# Mutations in a minibinder designed against a bacterial peroxiredoxin

The starting design was a helical, 90-residue minibinder, modelled with its third helix lying across loops and strands of a thioredoxin-dependent peroxiredoxin from Pseudomonadota. All structures and binding outcomes described here were computed, and none was measured.

Target sequence: MNLPQDLTLASTSAAPFTPARLQGQWTVLYFYPKDATPGCTSEGCAFRDLHPDFRALEAQVIGVSRDSIASHEKFRTKQQFPFELVSDPEEILCRAFDVIKEKHNYGKTYMGIERSTFLLNPQGEVVRAWRKVKVAGHAEEVLQALRAAQG

Starting binder sequence: GEEEELKLYYKAVDRVAKEAKKEFSKKELKVFRELAEAMADARDDPNYTVDALMEELFDMSDEYGNFSDDVFKKMEKYFKKLKKEFKKLQ

Folding the sequences together gives this model.
């Protein structure tokens, strides 16, 4: 994965997201299609509910979608997410992780985020990737993988 | 206020769900209601469109029950009808 060194993206955290955010601790970086839909809400809530376990393992959780920062602030506040949401409307971060895919539904074709999660070590290296994520049980699976990777 | 306004949107969800009842299984109707209520909750978001709901339904198909093409078309039909009902409330 190759990020521009000067990349700056709006985030619900106090500081903008930069590639340096991925250094110094473990990161669960998950990409989801759109704020406030039931599937994306369930996924975020699952990571929220397990967030204390992630923090006990010194790991941060970061959610990414193409929604505006204003949309992210509403979503985070309503669901009380304890982790940041990064706004990537130009798909720079999304494309660096190769999560923009062609999707087909009944005569319609469009480009969108394929639900994905990446586990990064403190050096910012991807050590595990989940693509075409099914939300049920996923956050627990990521937590188990984090434990094994630190093991 | 906001709570009384939302109640009107949920009543519209109920009306459309009753019309759709004969065309959906019990499981399908439950999924329709969940997505319809999400649309009502996001009524002020112009980017929360029928197409966005259909993308969610498609992306989550395995978790919603692996619906057939016919079911997807019925879902879209009734989401469009619901959107028209919501416009009457604005």
């Amino acid at each position: 994965m190759n990020l521009p060194q000067d990349l700056t993206l709006a985030s619900t955290s106090a500081a903008p997201f930069t590639p340096a955010r991925l250094q110094g601790q473990w990161t669960v970086l998950y990409f989801y299609p759109k704020d406030a839909t039931p599937g994306c809400t369930s996924e975020g809530c699952a990571f929220r509910d397990l967030h204390p376990d992630f923090r006990a393992l010194e790991a941060q959780v970061i959610g990414v979608s193409r929604d505006s920062i204003a949309s992210h602030e509403k979503f985070r506040t309503k669901q009380q997410f304890p982790f940041e949401l990064v706004s990537d409307p130009e798909e720079i971060l999304c494309r660096a992780f190769d999560v923009i895919k062609e999707k087909h539904n009944y005569g319609k074709t469009y480009m969108g985020i394929e639900r994905s999660t990446f586990l990064l070590n403190p050096q910012g290296e991807v050590v595990r990737a989940w693509r075409k994520v099914k939300v049920a049980g996923h956050a627990e699976e990521v937590l188990q993988a984090l434990r094994a990777a630190q093991g | 206020g906001e709570e009384e306004e939302l109640k009107l949107y949920y009543k519209a969800v109920d009306r459309v769900a009753k019309e759709a009842k004969k065309e959906f299984s019990k499981k399908e109707l439950k999924v329709f209601r969940e997505l319809a209520e999400a649309m009502a909750d996001a009524r002020d978001d112009p980017n929360y469109t029928v197409d966005a709901l259909m993308e969610e339904l498609f992306d989550m198909s395995d978790e919603y029950g692996n619906f057939s093409d016919d079911v997807f078309k019925k879902m879209e039909k009734y989401f469009k009808k619901l959107k028209k009902e919501f416009k009457k409330l604005q």

The binder's third helix reached target Lys34, Thr37 to Gly39, Lys103 to Asn105, Tyr110, Arg115, Lys134 and Val135. Its second helix rested on target Pro38, the intervening loop touched target Ala36 and Thr37, and its fourth helix met target Tyr106 and Lys108.

Each mutant was built from the current lead, initially the starting design, and compared with it. All mutations were in the binder.

## 1. Glycine 1 to serine and leucine 35 to glutamine

Binder Gly1 had no steady target contact, while Leu35, in the second helix, packed against target Pro38. The pair was predicted to be strongly affinity-enhancing, and both mutations were carried forward.

Ser1 still made no steady contact, and Gln35 also rested on target Pro38. The contacts did not explain the gain, and neither mutation was tested alone.

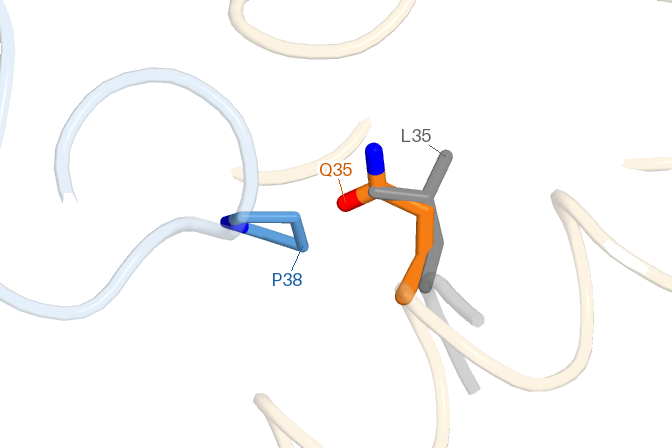
Leucine 35 to glutamine beside target Pro38, with the old side chain in gray, the new one in orange and target residues in blue. Only one of the repeated predictions is pictured each time, with dashes for its possible hydrogen bonds; only those that persist from model to model count as bonds in the text.

## 2. Tyrosine 48 to threonine and glutamate 56 to lysine

Binder Tyr48, in the loop, lay against target Ala36 and Thr37 and hydrogen-bonded to the Ala36 backbone. Glu56, in the third helix, hydrogen-bonded to target Thr37 and the Gly39 backbone, touched Pro38 and formed a salt bridge with Arg115. Against the current lead, the computed outcome was strongly negative for binding.

No reliable complex emerged. Lysine probably suited neither the hydrogen-bond donors nor the nearby arginine, although the smaller Thr48 may also have cost packing.

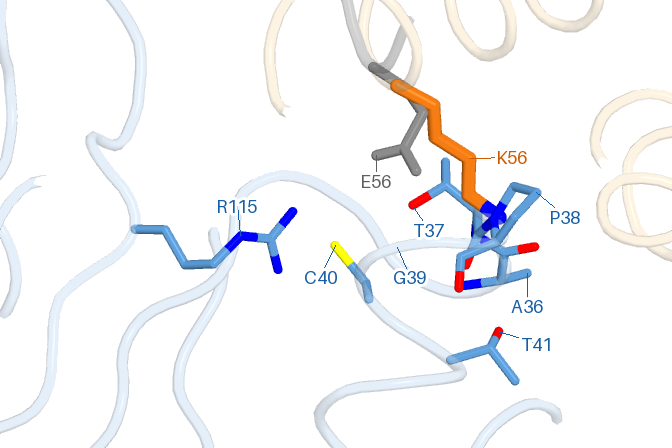
Glutamate 56 to lysine, overlaid on the lead's pose, near target Thr37, Pro38, Gly39 and Arg115.

## 3. Glutamate 56 to aspartate

This mutation shortened the binder side chain that contacted target Thr37, Pro38, Gly39 and Arg115. In a word, the prediction was neutral, and the lead retained Glu56.

Asp56 lost the packing on target Pro38 but kept the hydrogen bonds and salt bridge. The carboxylate therefore appeared to matter more than chain length in this background.

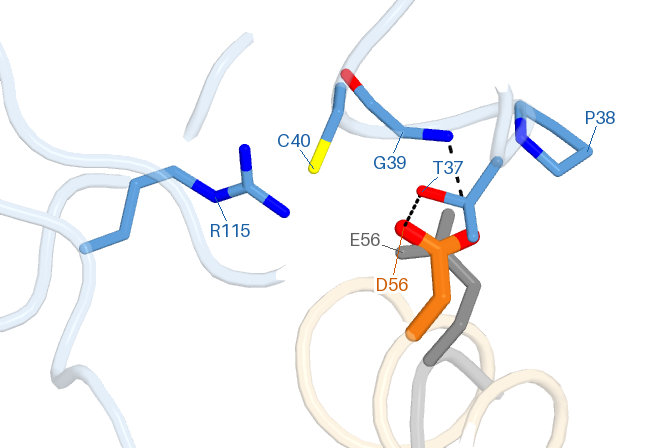
Glutamate 56 to aspartate near target Thr37, Pro38, Gly39 and Arg115.

## 4. Asparagine 47 to glutamate and tyrosine 48 to methionine

In the binder loop, Asn47 grazed target Lys34, while Tyr48 covered target Ala36 and Thr37 and bonded to the Ala36 backbone. With both mutations in place, predicted affinity was higher, and this mutant became the current lead.

Met48 kept the packing without the hydrogen bond, suggesting that the bond was dispensable. Glu47 only brushed target Lys34. Flexible methionine packing or the added negative charge could have helped, but their effects were not separated.

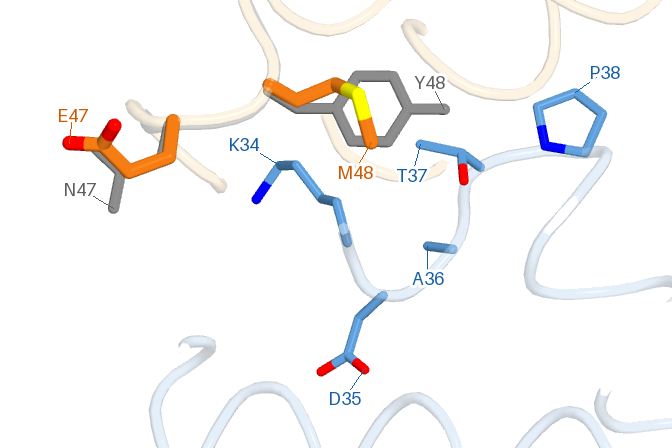
Asparagine 47 to glutamate and tyrosine 48 to methionine beside target Lys34, Ala36 and Thr37.

## 5. Aspartate 51 to tryptophan and glutamate 56 to isoleucine

Binder Asp51, in the third helix, formed a salt bridge with target Lys108, and Glu56 hydrogen-bonded to target Thr37 and Gly39. Modelled binding after these mutations was much weaker, and they were dropped.

The mutant could not be placed with confidence. Both positions had traded a carboxylate for a hydrophobic group, plausibly leaving polar target groups without partners.

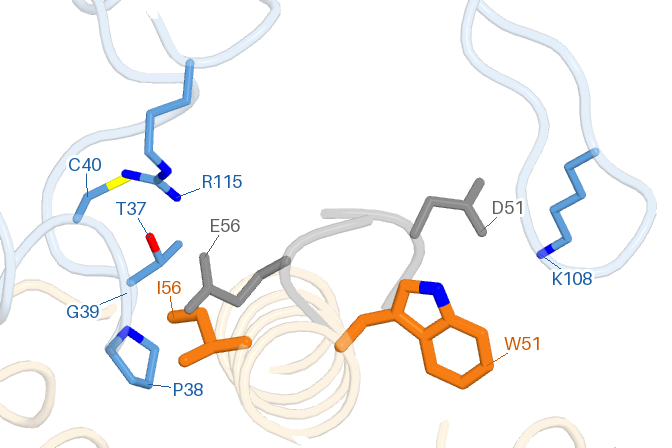
Aspartate 51 to tryptophan and glutamate 56 to isoleucine, overlaid on the lead's pose, near target Thr37, Gly39, Lys108 and Arg115.

## 6. Glutamine 35 to histidine and glutamate 56 to aspartate

Binder Gln35 rested on target Pro38, and Glu56 engaged target Thr37 to Gly39. The pair was computed to be strongly affinity-reducing and was not kept.

His35 and Asp56 preserved those contacts. Elsewhere, binder Phe58 exchanged target His104 for Tyr106, Glu63 lost its packing on target Lys134, and Asp41 touched target Lys78. Because Asp56 alone had been neutral, the histidine may have shifted the binder, but that earlier test preceded the loop mutations.

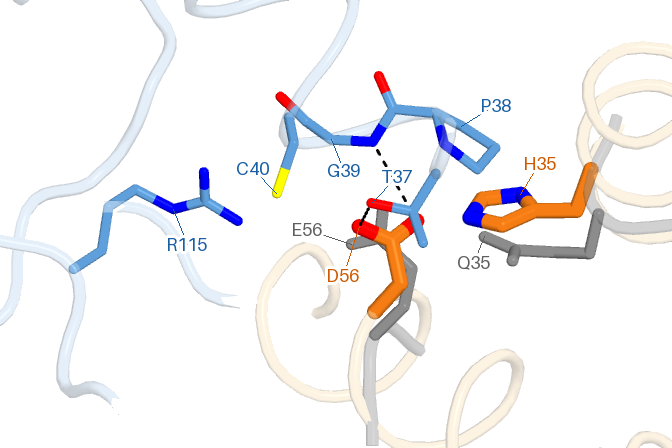
Glutamine 35 to histidine and glutamate 56 to aspartate near target Thr37, Pro38 and Gly39.

## 7. Glutamate 55 to leucine and glutamate 56 to methionine

Binder Glu55 packed against target Tyr110, next to the hydrogen bonds from Glu56 to target Thr37 and Gly39. The computed comparison with the current lead was heavily unfavorable for binding.

No dependable pose was found. Leucine and methionine could offer packing, but presumably could not replace adjacent acids facing a polar, positively charged surface.

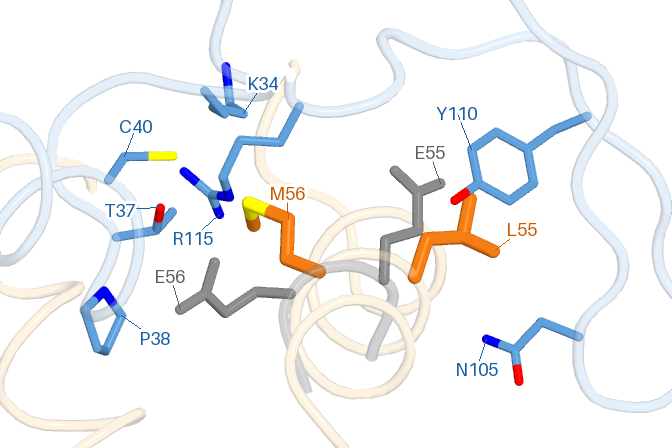
Glutamate 55 to leucine and glutamate 56 to methionine near target Thr37, Pro38, Tyr110 and Arg115.

## 8. Glutamate 63 to leucine

Late in the third helix, binder Glu63 lay against target Lys134 and Val135 and hydrogen-bonded to the backbone of Val135 and Ala136. The prediction was, in short, far worse, and Glu63 stayed.

Leu63 made no steady target contact. Despite the nearby valine, this site appeared to need an acceptor for backbone amide hydrogens, which leucine's side chain could not provide.

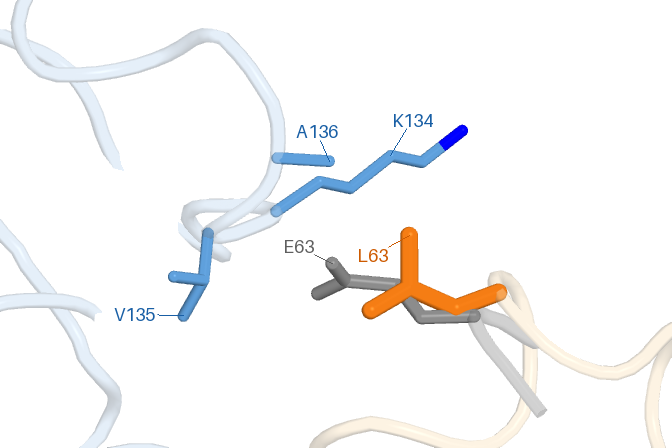
Glutamate 63 to leucine beside target Lys134, Val135 and Ala136.

## 9. Glutamate 56 to leucine and lysine 73 to arginine

Binder Glu56 bonded to target Thr37 and Gly39, whereas Lys73, in the fourth helix, had no steady target contact. Once these mutations were introduced, expected affinity was much lower, and the lead was unchanged.

The model gave no trustworthy arrangement. Leu56 was the likelier cause, since the other mutation was conservative and every mutant lacking an acid at position 56 had lost its pose, though always alongside a second mutation.

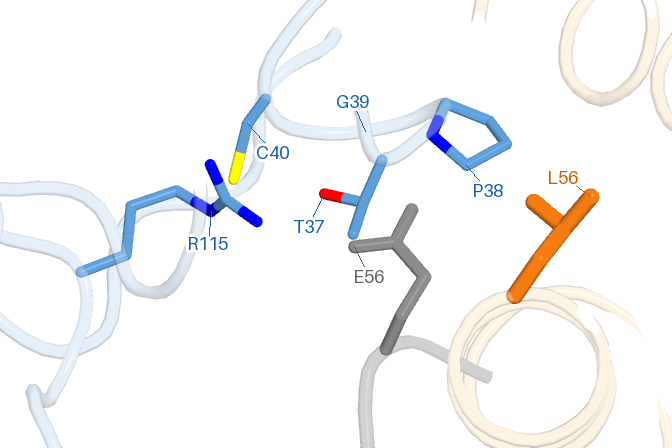
Glutamate 56 to leucine, overlaid on the lead's pose, near target Thr37, Pro38, Gly39 and Arg115.

## 10. Aspartate 51 to leucine and aspartate 59 to isoleucine

In the third helix, binder Asp51 and Asp59 formed salt bridges with target Lys108 and Lys103, respectively. Predicted binding was far weaker afterward, and neither mutation was retained.

The complex became uncertain. Removing the charge partners of these lysines was a plausible cause, but the share of each mutation was unknown.

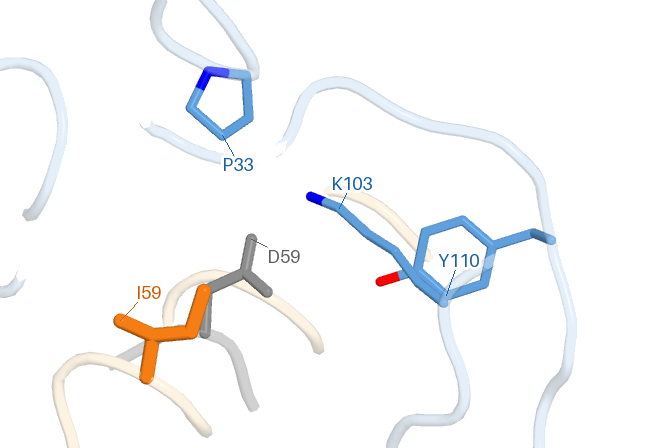
Aspartate 59 to isoleucine near target Pro33, Lys103 and Tyr110.

## 11. Phenylalanine 58 to tyrosine and glutamate 63 to isoleucine

Binder Phe58, midway along the third helix, packed against target His104 and Asn105, while Glu63 bonded to the backbone of target Val135 and Ala136. The pair was predicted to reduce affinity sharply and was discarded.

No confident placement remained. Given the earlier result for Leu63, losing that carboxylate may have been enough, so the effect of the tyrosine hydroxyl stayed unresolved.

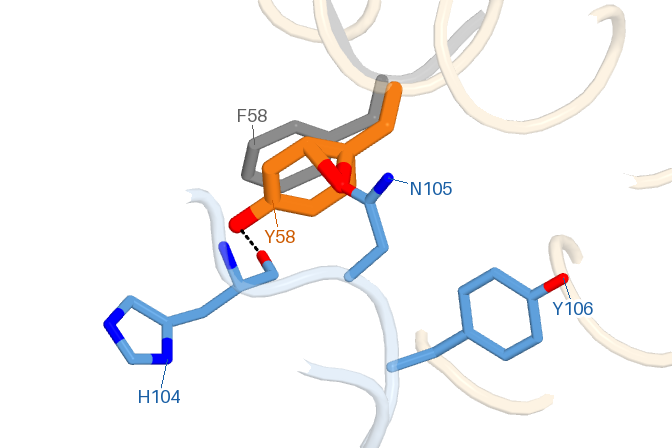
Phenylalanine 58 to tyrosine beside target His104, Asn105 and Tyr106.

## 12. Aspartate 59 to glutamate

This mutation lengthened the binder side chain that paired with target Lys103. Relative to the current lead, the computed outcome was strongly negative for binding, so Asp59 remained.

The mutant had no reliable pose despite keeping its charge. The extra methylene may have put the carboxylate in a less suitable place among the surrounding residues.

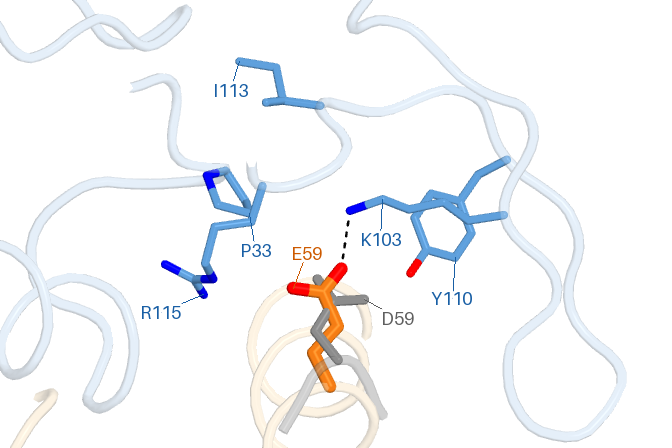
Aspartate 59 to glutamate near target Lys103, Tyr110 and Arg115.

## 13. Glutamate 55 to aspartate

Binder Glu55 had only packed against target Tyr110. Put briefly, the prediction for the shorter acid was far better, and this mutant became the current lead.

Asp55 kept that packing, hydrogen-bonded to target Tyr110 and formed a salt bridge with target Lys103. Binder Asp59 now engaged target Arg115, Phe58 gained packing on target Lys103, and Met54 made a backbone hydrogen bond with target Asn105. Binder Asp62 lost its salt bridge with target Lys134. The shorter chain apparently positioned its carboxylate better and let its neighbors settle against the target.

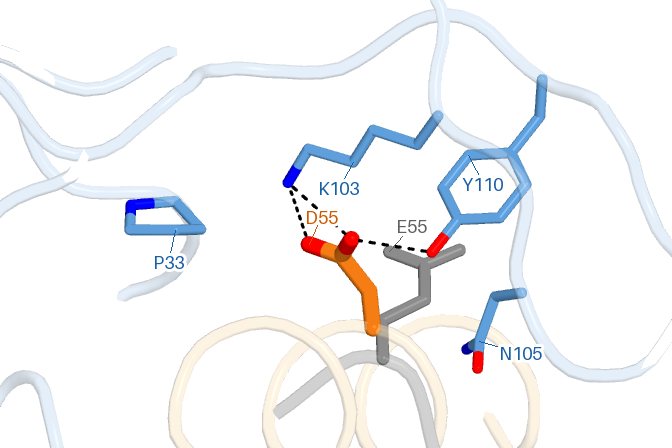
Glutamate 55 to aspartate near target Lys103, Asn105 and Tyr110.

## 14. Glutamate 47 to proline and methionine 60 to glutamine

Binder Glu47 grazed target Lys34, and Met60, in the third helix, packed against target Gly39 and Val135. With these mutations, modelled affinity was much lower, and both were dropped.

Pro47 still brushed target Lys34, but Gln60 only skimmed target Arg115 and Val133 to Val135. Despite some gains elsewhere, binder Asp45 lost its salt bridge with target Lys34, and the recently gained Met54 and Phe58 contacts disappeared. Polar glutamine probably fitted the nonpolar patch poorly, and proline may have altered the loop.

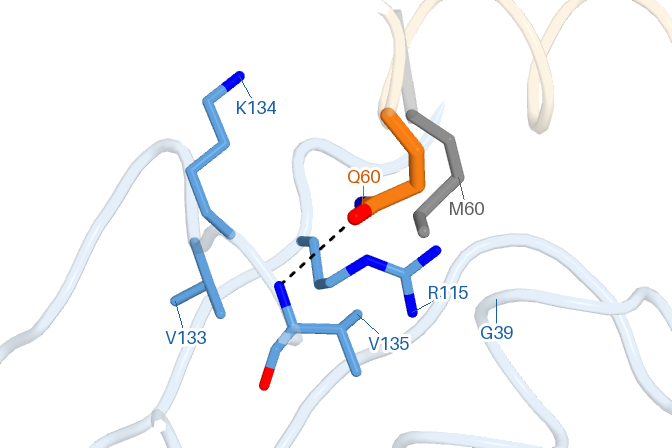
Methionine 60 to glutamine near target Gly39, Arg115 and Val135.

## 15. Phenylalanine 72 to lysine

Binder Phe72, in the fourth helix, packed against target Asn105 and Tyr106. Predicted binding after the mutation was much weaker, and Phe72 was retained.

Lys72 touched only target Tyr106. Binder Phe58 slipped from target Lys103 and His104 toward Tyr106, and Met54 lost its bond to target Asn105. New salt bridges from binder Glu47 and Asp51 did not compensate. The aromatic ring probably helped seat this part of the target against the binder.

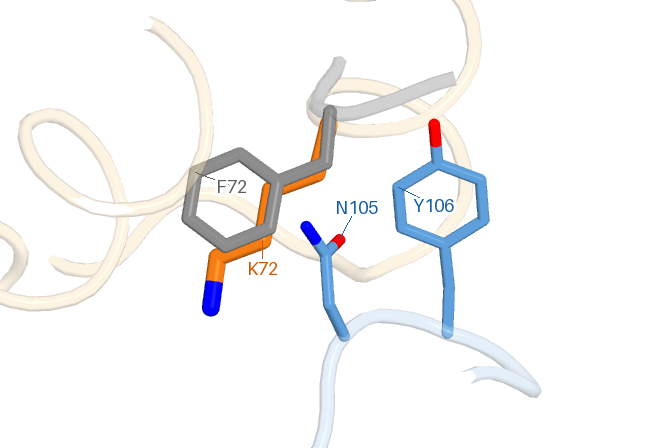
Phenylalanine 72 to lysine beside target Asn105 and Tyr106.

## 16. Alanine 52 to isoleucine and aspartate 59 to glutamate

In the third helix, binder Ala52 touched target Lys34, and Asp59 now paired with target Arg115. The mutations were computed to be affinity-reducing and were not adopted.

Ile52 and Glu59 kept those contacts, and Glu59 added a backbone hydrogen bond with target Lys134. Binder Asp51 and Asp55 also gained contacts, but Met54 lost target Asn105 and Tyr106, and Phe58 lost target Lys103. Either larger side chain could have displaced the helix. Unlike the earlier Glu59 mutant, this one retained a pose, suggesting that the cost depended on neighboring residues.

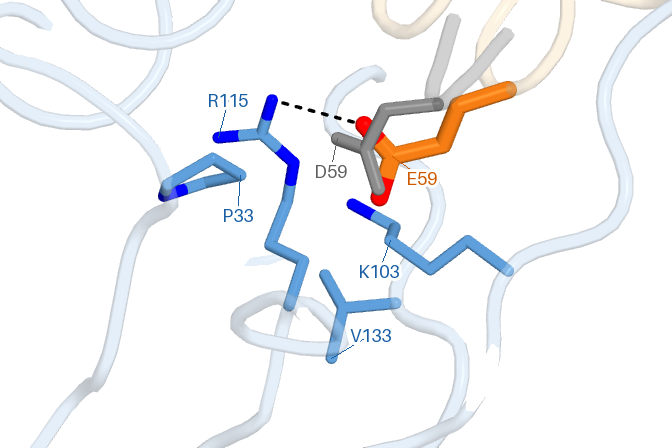
Aspartate 59 to glutamate near target Lys103, Arg115 and Val133.

## 17. Aspartate 55 to leucine and glutamate 76 to aspartate

Binder Asp55 paired with target Lys103 and hydrogen-bonded to Tyr110. Glu76, in the fourth helix, packed against and hydrogen-bonded to target Tyr106 and paired with Lys108. Against the current lead, the computed result was strongly unfavorable for binding, and the mutant was set aside.

Leu55 merely packed against target Lys103 and Tyr110, and Asp76 against target Tyr106. Binder Asp59 regained its salt bridge with target Lys103, but Asp45 lost its own with target Lys34. Leucine lacked the polar group and aspartate probably lacked the reach, so both may have contributed.

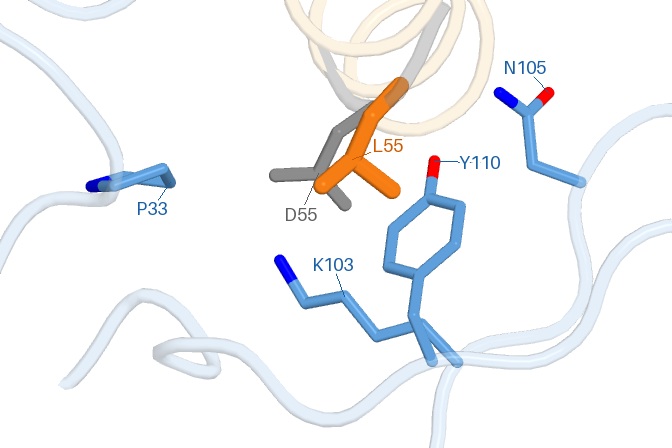
Aspartate 55 to leucine near target Lys103, Asn105 and Tyr110.

## The final design and what the predictions favored

The best design overall was mutant 13, which carried Ser1, Gln35, Glu47, Met48 and Asp55. It had a confidently modelled interface and was predicted to bind far better than the starting design.

Final binder sequence: SEEEELKLYYKAVDRVAKEAKKEFSKKELKVFREQAEAMADARDDPEMTVDALMDELFDMSDEYGNFSDDVFKKMEKYFKKLKKEFKKLQ

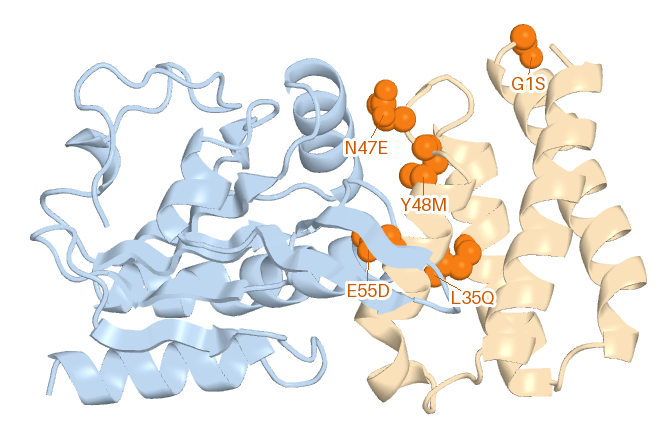
The final complex, with the target in pale blue, the binder in pale orange and side chains that differ from the start as orange spheres.

The predictions favored an acidic third helix with carefully matched side-chain lengths. Binder position 55 did best with aspartate, reaching target Lys103 and Tyr110. Position 56 favored an acid for target Thr37, Gly39 and Arg115, position 59 favored aspartate over glutamate, and position 63 favored glutamate against the backbone of target Val135 and Ala136.

Nonpolar packing complemented these acids. Binder Phe72 was preferred to lysine against target Asn105 and Tyr106. With less direct evidence, the models also supported Met48 on target Ala36 and Thr37, Phe58 on target Lys103 to Asn105, Met60 on target Gly39 and Val135, Gln35 on target Pro38, and Glu76 reaching target Tyr106 and Lys108.

The predictions argued against replacing interface acids with hydrophobic or basic residues, and against polar or charged replacements for Met60 and Phe72. They also gave no reason to treat aspartate and glutamate as interchangeable, since the preferred length depended on the position.